User: Let me set out the two sequences first.
Target, a DUF6948 domain-containing protein from Bacteria: MIGKTCIIRTNSAGVFLGTVKERKGKEVLLTDARRIWYWDGAATLSQLANEGTSKPGNCKFPAPVAEVLLTEAIEIIPATEAAIASIAAVPAWKK
Starting binder, an antibody Fv with heavy (VH) and light (VL) chains: VH: QVQLKESGPGLVAPSQSLSITCTVSGFSLTSYWVHWVRQPPGKGLEWLGVIFTKGETAYNSALMSRLSINRDNSKSQVFLKLNSLQTDDTAIYYCARGDLRKRFALDYWGQGTLVTVSA VL: DIQMTQSPASLSASVGETVTITCRASENIGSLLAWYQHKQGKSPQLLVYNADNLAEGVPSRFSGSGSGTQFSLKINSLQPEDFGSYYCQHTLLLPITFGGGTKLEIK

A model of the two together, with the target as the first chain:
Amino acid sequence: MIGKTCIIRTNSAGVFLGTVKERKGKEVLLTDARRIWYWDGAATLSQLANEGTSKPGNCKFPAPVAEVLLTEAIEIIPATEAAIASIAAVPAWKK
Amino acid sequence: QVQLKESGPGLVAPSQSLSITCTVSGFSLTSYWVHWVRQPPGKGLEWLGVIFTKGETAYNSALMSRLSINRDNSKSQVFLKLNSLQTDDTAIYYCARGDLRKRFALDYWGQGTLVTVSA
Amino acid sequence: DIQMTQSPASLSASVGETVTITCRASENIGSLLAWYQHKQGKSPQLLVYNADNLAEGVPSRFSGSGSGTQFSLKINSLQPEDFGSYYCQHTLLLPITFGGGTKLEIK
């Protein structure tokens, strides 16, 4: 997992896409991390990680942050290069 | 100075296998993707598959049972293999470059190589 | 899979004219569309990506526009070297698919 770009579901802080820098127990330090607040165009996080989104305009992903420490990760799914390319098309969500 | 060049067999008999080599220069296969696209005579372009920077592949589902893409990074070569050829596999075969910045757009193409599948 | 429909299939025009080629996607693809030029005996060449971004080295007389399901490639003041075939392609997801092409011929 270290050095791979992954989708991470947390127990209570939602879902992220980021590059895994460190892992210790349930803690995951991500770099270039982007919150997946709401996604469309994929049935599950598994599909999102394998294929990306067919509806990037409907997704709500904020701009990335440089680092985030997730204190309670519950699943970590490596993303394919195809999925990373697809997710990169999602515009930054801001108010 | 980015270049891709396909080299293939020209004429192949039905039921045999097609092998085409794409030789690239001006970029590294560990930094860019290579796609394969074909064009049957008088028809449109058909995407066949891609090999990504870390060697993962994705294939056109209609062909995936017969198709494989491999590479040799040290020789700057990408290989297309298509098994169980039929006459409707006759086409000009292209390799083309992509990367994350342009998503799935193909910024440089080879000149193509004609493969004819005929008895 | 996303189907791309180009029109017209062929087009005759004179040097100096302005032409427009259109492309329709079967689903909303946002701005994720590329245009290619393919002259006989040559490699295909990327003209436009992300619907309206001109690729490096492409003359400014080419422009792309559109979003969602309707897209256009416009060629201002046609030059002799512009005659050939043009293809659109969506860049939304794999598998990528192409339009059927437009052959641009000298009148």
Where does the binder sit, and how far can we trust the picture?

Reply: It covers two neighbouring patches of the target. One is a helix face with an acid, E81, followed by greasy or small residues: A82, I84, A85, A88 and A89. The other is the stretch G52, T53, S54, K55, P56 and G57. The heavy chain mostly takes the helix: W33, F52, T53, K54 and E56 gather near E81, while L100, R103 and F104 in CDR-H3 lie along the alanines. The light chain covers the second patch with L92 and L93, and its L32 reaches A89. Numbering runs sequentially along each chain. Structures and outcomes here are all computed, not measured, so real experiments could disagree about binding.

User: Take heavy-chain L100I + light-chain G30E. L100 in CDR-H3 rests on the target's I84 and A85, while G30 in CDR-L1 has no steady contact. Tell me what the pair does to affinity for the target.

Reply: Raises it, by a large predicted margin, so this design becomes the baseline. I100 keeps A85 but gives up I84. E30 now lies against the target's P56, and its side chain hydrogen-bonds to the backbone of G57. Heavy-chain W33 also packs against E81. The new polar contact at position 30 probably helps, since glycine had no side chain to offer, but the two mutations came together and can't be credited separately.

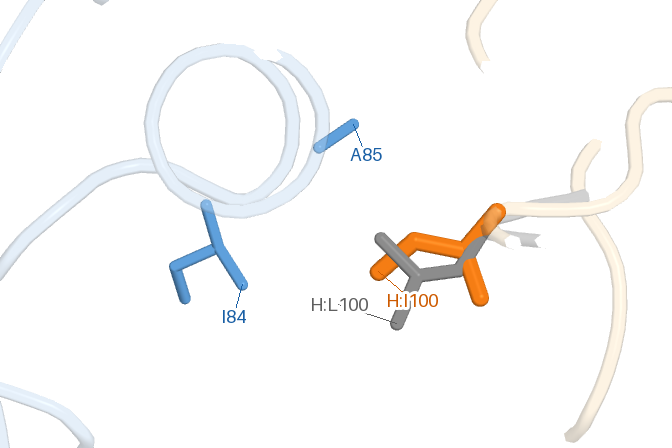
Heavy-chain L100I beside target residues I84 and A85, with the old side chain in gray, the new one in orange and the target in blue. Only one of the repeated predictions is pictured each time, with dashes for its possible hydrogen bonds; only those that persist from model to model count as bonds in the text.

User: Next, light-chain L92N + L93F, both in CDR-L3. L92 packs on the target's S54 and P56, L93 on G52, T53 and S54. Would this pair hurt how the binder sticks to the target?

Reply: Yes, it's predicted to hurt, and badly; the baseline stays. N92 only grazes T53, S54, P56 and S86. F93 does cover G52, T53 and S54, and adds E51, yet across the interface heavy-chain W33 loses E81 and F104 loses A82. A likely reason is that polar asparagine is a poor swap for leucine against P56, though the phenylalanine may share the blame.

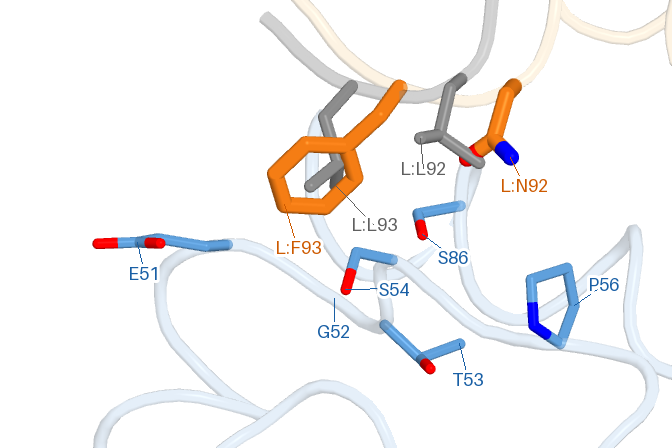
Light-chain L92N and L93F near target residues E51, G52, T53, S54, P56 and S86.

User: State whether heavy-chain K54L + light-chain L93S is favourable or unfavourable for binding. K54 in CDR-H2 hydrogen-bonds through its backbone to the target's E81, and L93 packs on G52, T53 and S54.

Reply: Unfavourable, by a wide predicted margin, so the baseline is unchanged. The model doesn't settle on a trustworthy pose, which leaves no new contacts to read. Plausibly, leucine removes a positive charge that suits acidic E81, while serine is too small and polar to replace L93's greasy surface. Nothing here separates the two.

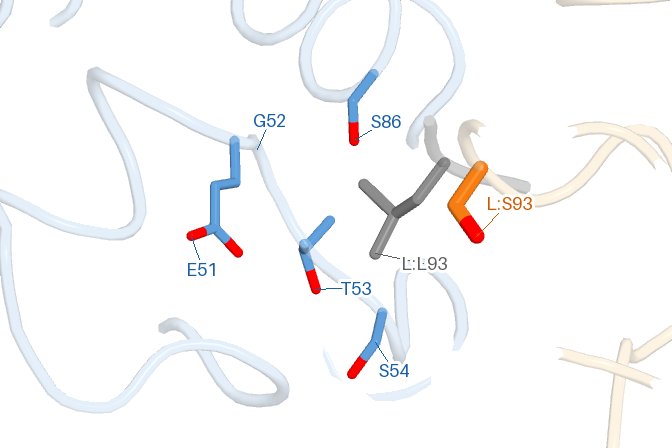
Light-chain L93S near target residues E51, G52, T53, S54 and S86.

User: Label the heavy-chain F104W + light-chain L93W design as gain, loss or neutral with respect to binding. F104 in CDR-H3 sits on the target's A82 and A85; L93 covers G52, T53 and S54.

Reply: Loss, and a large one by prediction; the baseline holds. Curiously, both tryptophans keep the contacts of the residues they replace. Elsewhere, W33 lets go of E81 and light-chain L32 lets go of A89, while K54 and E56 gain contacts with E81. Those contacts don't fully explain so large a drop. The extra bulk of two tryptophans may strain the fit, but that is only an inference.

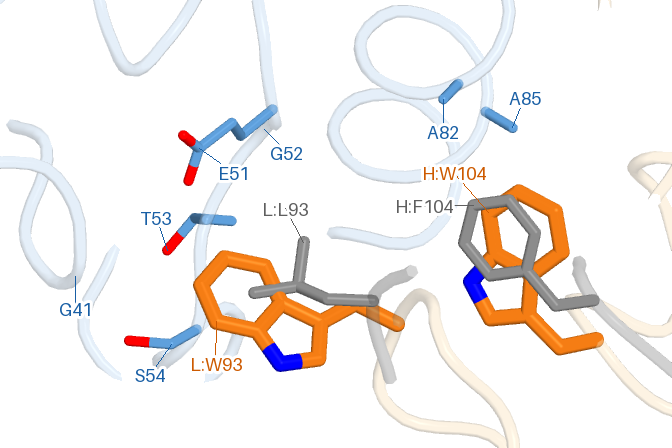
Heavy-chain F104W and light-chain L93W near target residues G41, E51, G52, T53, S54, A82 and A85.

User: Now heavy-chain I100V + light-chain L93P. I100 packs on the target's A85, and L93 on G52, T53 and S54. What does that do to affinity?

Reply: Lowers it, with a large predicted drop, so we keep the baseline. The predicted complex is too uncertain for its contacts to mean much. Valine is only slightly smaller than isoleucine, whereas proline is rigid and could disturb the CDR-L3 loop. That makes proline the likelier culprit, but the design can't prove it.

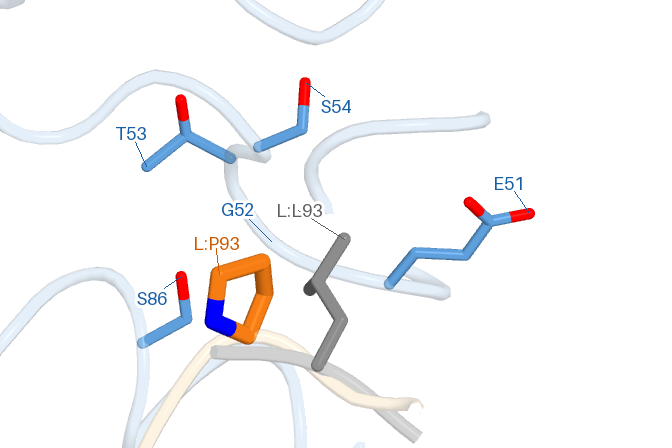
Light-chain L93P near target residues E51, G52, T53, S54 and S86.

User: Would heavy-chain I100F + light-chain E30A hurt how this binder sticks to the target? I100 touches A85; E30 packs on P56, and its side chain hydrogen-bonds to the backbone of G57.

Reply: Yes, the model expects serious harm, and the baseline remains. The binder takes up a different pose: F100 lies on the target's E81 and I84, and A30 ends up against D32, P64 and A66. Alanine can't make E30's side-chain hydrogen bond, and phenylalanine is bulkier than isoleucine, so either could have upset the original arrangement.

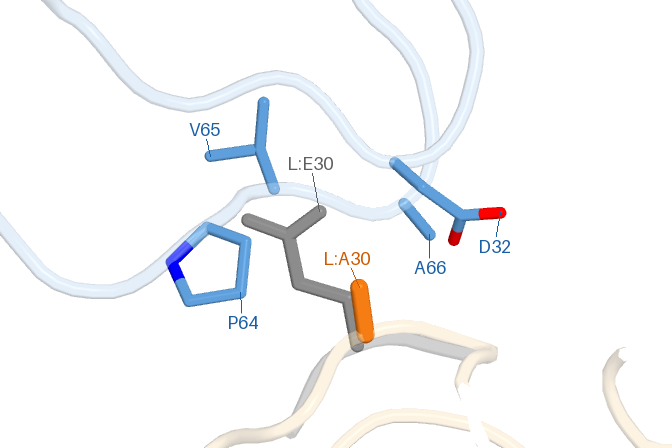
Light-chain E30A near target residues D32, P64, V65 and A66, with the old binder laid onto the new pose.

User: Is heavy-chain F52V + R103Y favourable or unfavourable? F52 in CDR-H2 packs on the target's E81 and A82, and R103 in CDR-H3 on A85, A88 and A89.

Reply: Unfavourable, strongly so in the prediction, and the baseline stands. No dependable placement emerges, so the new contacts are unknown. Valine offers much less surface than phenylalanine over E81 and A82, which may be the problem. Tyrosine at 103 swaps a charge for a bulky ring, and its share can't be told apart.

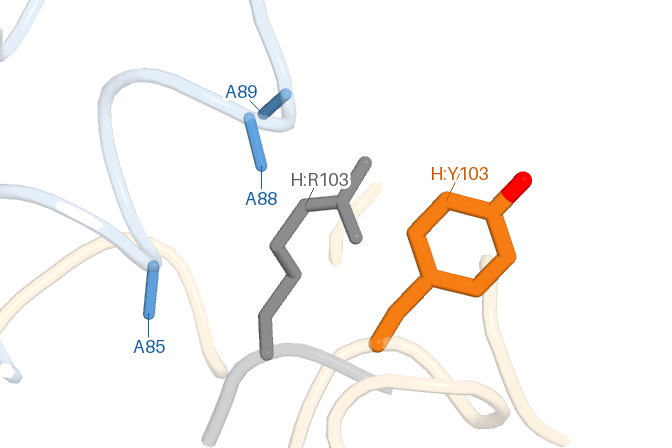
Heavy-chain R103Y near target residues A85, A88 and A89, with the variant laid onto the earlier design's pose.

User: How would you label light-chain N28L + L94E: gain, loss or neutral? Both residues sit at the edge, N28 in CDR-L1 just brushing the target's S54 and L94 in CDR-L3 just brushing A82.

Reply: Loss, again large by prediction, with no change of baseline. The modelled pose can't be relied on. Weak contacts evidently don't make a position free to change. One possible reason is charge: L94E adds an acid to a site that already contains the target's E51 and E81. N28L came with it, so this remains a guess.

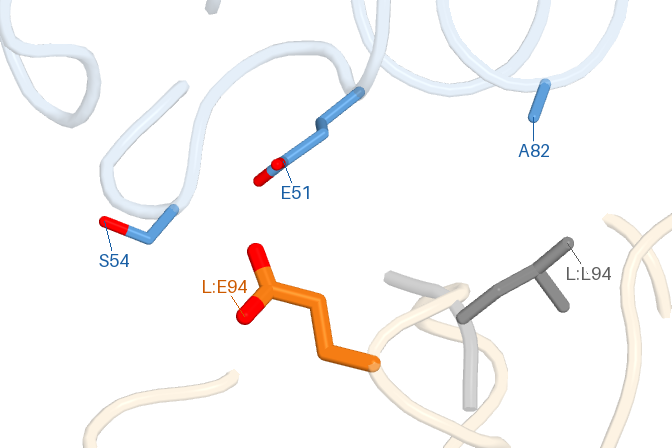
Light-chain L94E near target residues E51, S54 and A82, with the variant laid onto the earlier design's pose.

User: Tell me what heavy-chain F104L + light-chain L93H does to affinity. F104 packs on A82 and A85, L93 on G52, T53 and S54.

Reply: Lowers it, and the predicted fall is steep; the baseline is kept. The interface can't be modelled with any confidence. Leucine loses the flat ring that lies on the alanines, and histidine is more polar than the leucine it replaces. Both changes plausibly weaken greasy contacts, but they can't be ranked.

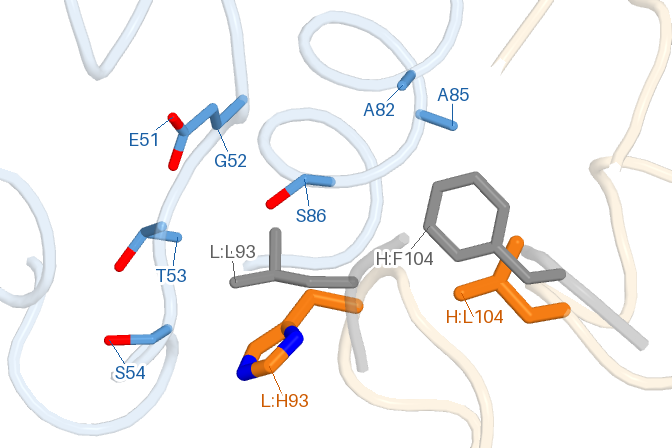
Heavy-chain F104L and light-chain L93H near target residues E51, G52, T53, S54, A82, A85 and S86.

User: A single mutation, then: heavy-chain R103V. R103 packs on the target's A85, A88 and A89. Would losing it hurt binding?

Reply: No, it should help, according to the prediction, and the gain is plain. This design is the new baseline. V103 touches only A89. K54 and E56 now pack on E81, and E56's side chain hydrogen-bonds to E81's backbone, while W33 loses E81 and L32 loses A89. A small, uncharged side chain probably suits this alanine surface better than a long charged one. As the only mutation, R103V earns the credit.

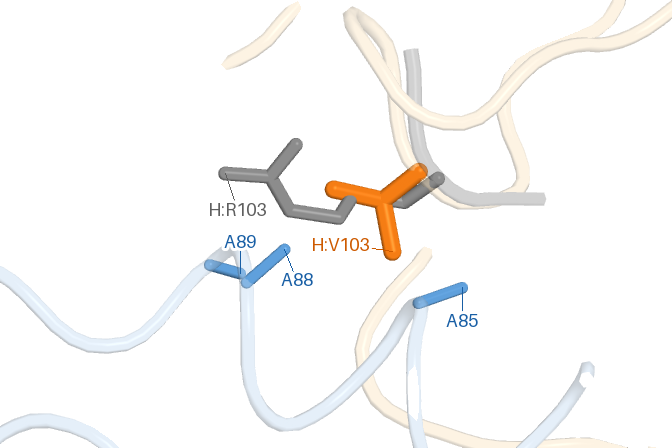
Heavy-chain R103V near target residues A85, A88 and A89.

User: On that baseline, is heavy-chain W33F + G55A favourable or unfavourable? W33 in CDR-H1 packs on the target's A85, and G55 in CDR-H2 only skims E81.

Reply: Favourable, with a plain predicted improvement, so it becomes the baseline. F33 still packs on A85, and A55 still only skims E81. With contacts so similar, they don't explain the gain. Perhaps a smaller ring is enough against a residue as small as alanine, but either mutation could be responsible.

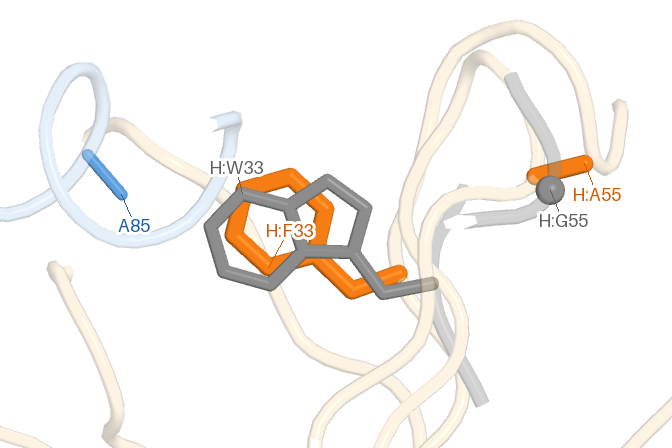
Heavy-chain W33F and G55A near target residue A85.

User: Label heavy-chain F52P + T53N for me: gain, loss or neutral? F52 packs on E81 and A82, and T53 hydrogen-bonds to E81 through both its backbone and its side chain.

Reply: Loss, a large one in the model's view; the baseline stays put. The complex isn't predicted clearly enough to list contacts. Proline removes the aromatic ring and stiffens CDR-H2, the loop that meets E81, so it is a reasonable suspect. Asparagine is still polar, but its effect is hidden behind the proline.

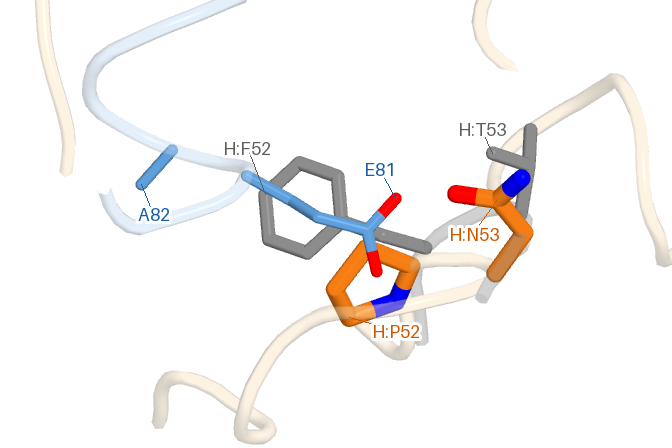
Heavy-chain F52P and T53N near target residues E81 and A82, with the variant laid onto the earlier design's pose.

User: What does light-chain L92P alone do to affinity for the target? L92 packs on S54 and P56.

Reply: Lowers it, by a large predicted amount, leaving the baseline in place. P92 now lies on the target's A89 instead. L32 shifts onto P56 and A89, E30 trades K55 and P56 for G57, and heavy-chain F33 loses A85. Proline's rigidity may have reshaped CDR-L3. With no partner mutation, the loss belongs to L92P itself.

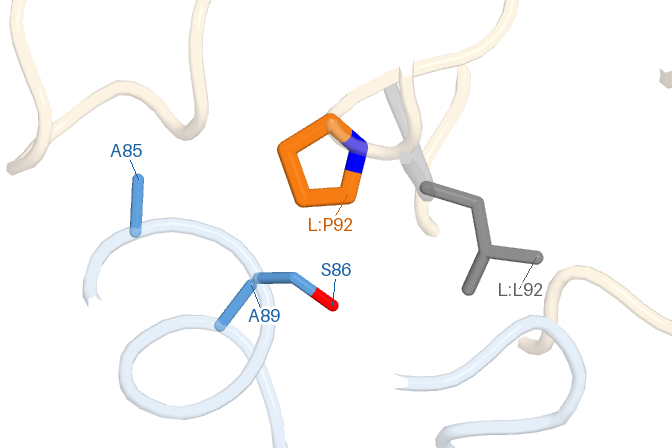
Light-chain L92P near target residues A85, S86 and A89, with the old binder laid onto the new pose.

User: Would heavy-chain I100Y + light-chain L92W hurt how the binder sticks? I100 now packs on A85 and A88, and L92 on S54 and P56.

Reply: Yes, a heavy loss is predicted, and the baseline survives. The model gives no firm pose to inspect. Both mutations put a large ring where a mid-sized greasy side chain sat, so crowding is a fair inference, though not one that tells us which ring matters more.

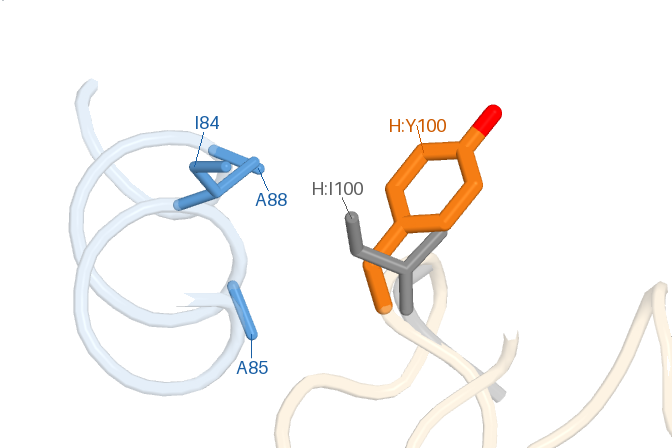
Heavy-chain I100Y near target residues I84, A85 and A88, with the variant laid onto the earlier design's pose.

User: And heavy-chain F52L + I100Y, favourable or unfavourable? F52 packs on E81 and A82, I100 on A85 and A88.

Reply: Unfavourable, with another large predicted drop, so the baseline is retained. Once more the binding arrangement is unclear. This swaps a ring for a smaller side chain at 52 and does the reverse at 100, so the size and shape at both positions may be wrong. I100Y has now failed with two different partners, which is suggestive but doesn't isolate it.

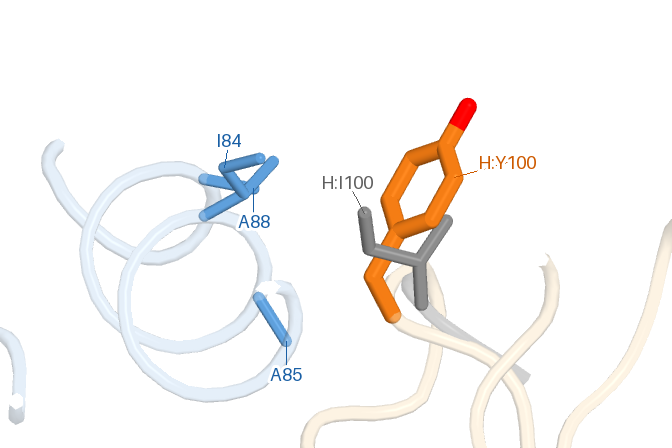
Heavy-chain I100Y near target residues I84, A85 and A88, with the variant laid onto the earlier design's pose.

User: Heavy-chain F104L + light-chain E30L: gain, loss or neutral? F104 packs on A85. E30 packs on K55 and P56, and its side chain hydrogen-bonds to the backbone of G57.

Reply: Loss, and the model makes it a large one; the baseline is not replaced. L104 has no steady contact with the target. L30 packs on P56, G57 and P91, but can't make the side-chain hydrogen bond. F33 also loses A85, and E56 loses its backbone hydrogen bond to E81. The likely cost is a lost ring on one side and a lost polar, charged group near K55 on the other, in unknown proportion.

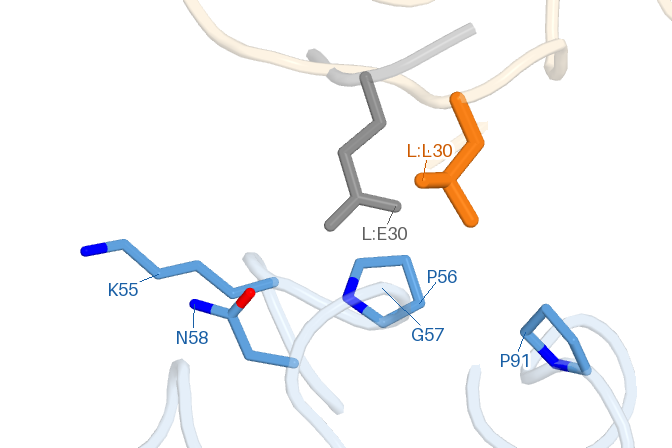
Light-chain E30L near target residues K55, P56, G57, N58 and P91.

User: So which design comes out on top?

Reply: The one carrying heavy-chain W33F, G55A, L100I and R103V plus light-chain G30E. It is predicted to bind far better than the start, with a confidently modelled interface.
Best design: VH: QVQLKESGPGLVAPSQSLSITCTVSGFSLTSYFVHWVRQPPGKGLEWLGVIFTKAETAYNSALMSRLSINRDNSKSQVFLKLNSLQTDDTAIYYCARGDIRKVFALDYWGQGTLVTVSA VL: DIQMTQSPASLSASVGETVTITCRASENIESLLAWYQHKQGKSPQLLVYNADNLAEGVPSRFSGSGSGTQFSLKINSLQPEDFGSYYCQHTLLLPITFGGGTKLEIK

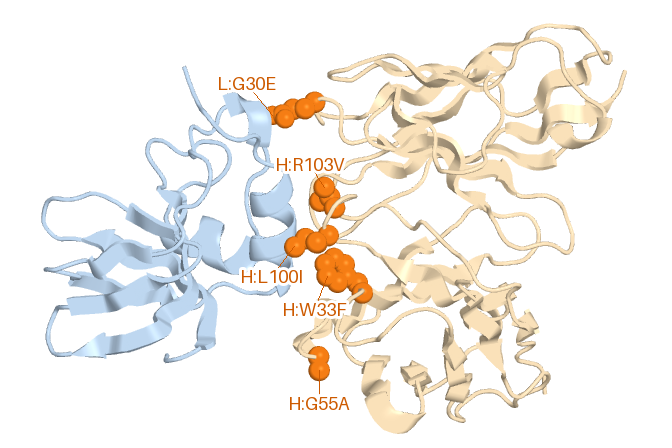
The whole complex, with the target in pale blue, the binder in pale orange and the side chains that differ from the start as orange spheres.

User: What does this target want from a binder?

Reply: On the heavy chain, the predictions favor rings at F52, over E81 and A82, and at F104, on A85. Valine, leucine and proline failed at 52, as did leucine and tryptophan at 104, though always beside another mutation. Position 33 tolerates phenylalanine on A85. Position 100 favors isoleucine: valine, phenylalanine and tyrosine all came with losses, never alone. At 103, small, uncharged valine beats arginine, and that result is isolated. T53, K54 and E56 surround E81 with hydrogen bonds, so keep them, although 53 and 54 were tested only in pairs and 56 not at all.

On the light chain, the predictions favor an acid at 30, near K55 and bonded to G57's backbone; alanine and leucine there came with losses. Keep leucine at 92 against S54 and P56, where proline alone was enough to cause a large loss. Keep it at 93 too, over G52, T53 and S54, where phenylalanine, serine, tryptophan, proline and histidine all sat in losing pairs.

Avoid proline in these contact loops, oversized rings at 100, and, more tentatively, an added acid at light-chain 94. Whether any of these designs truly binds is still unknown.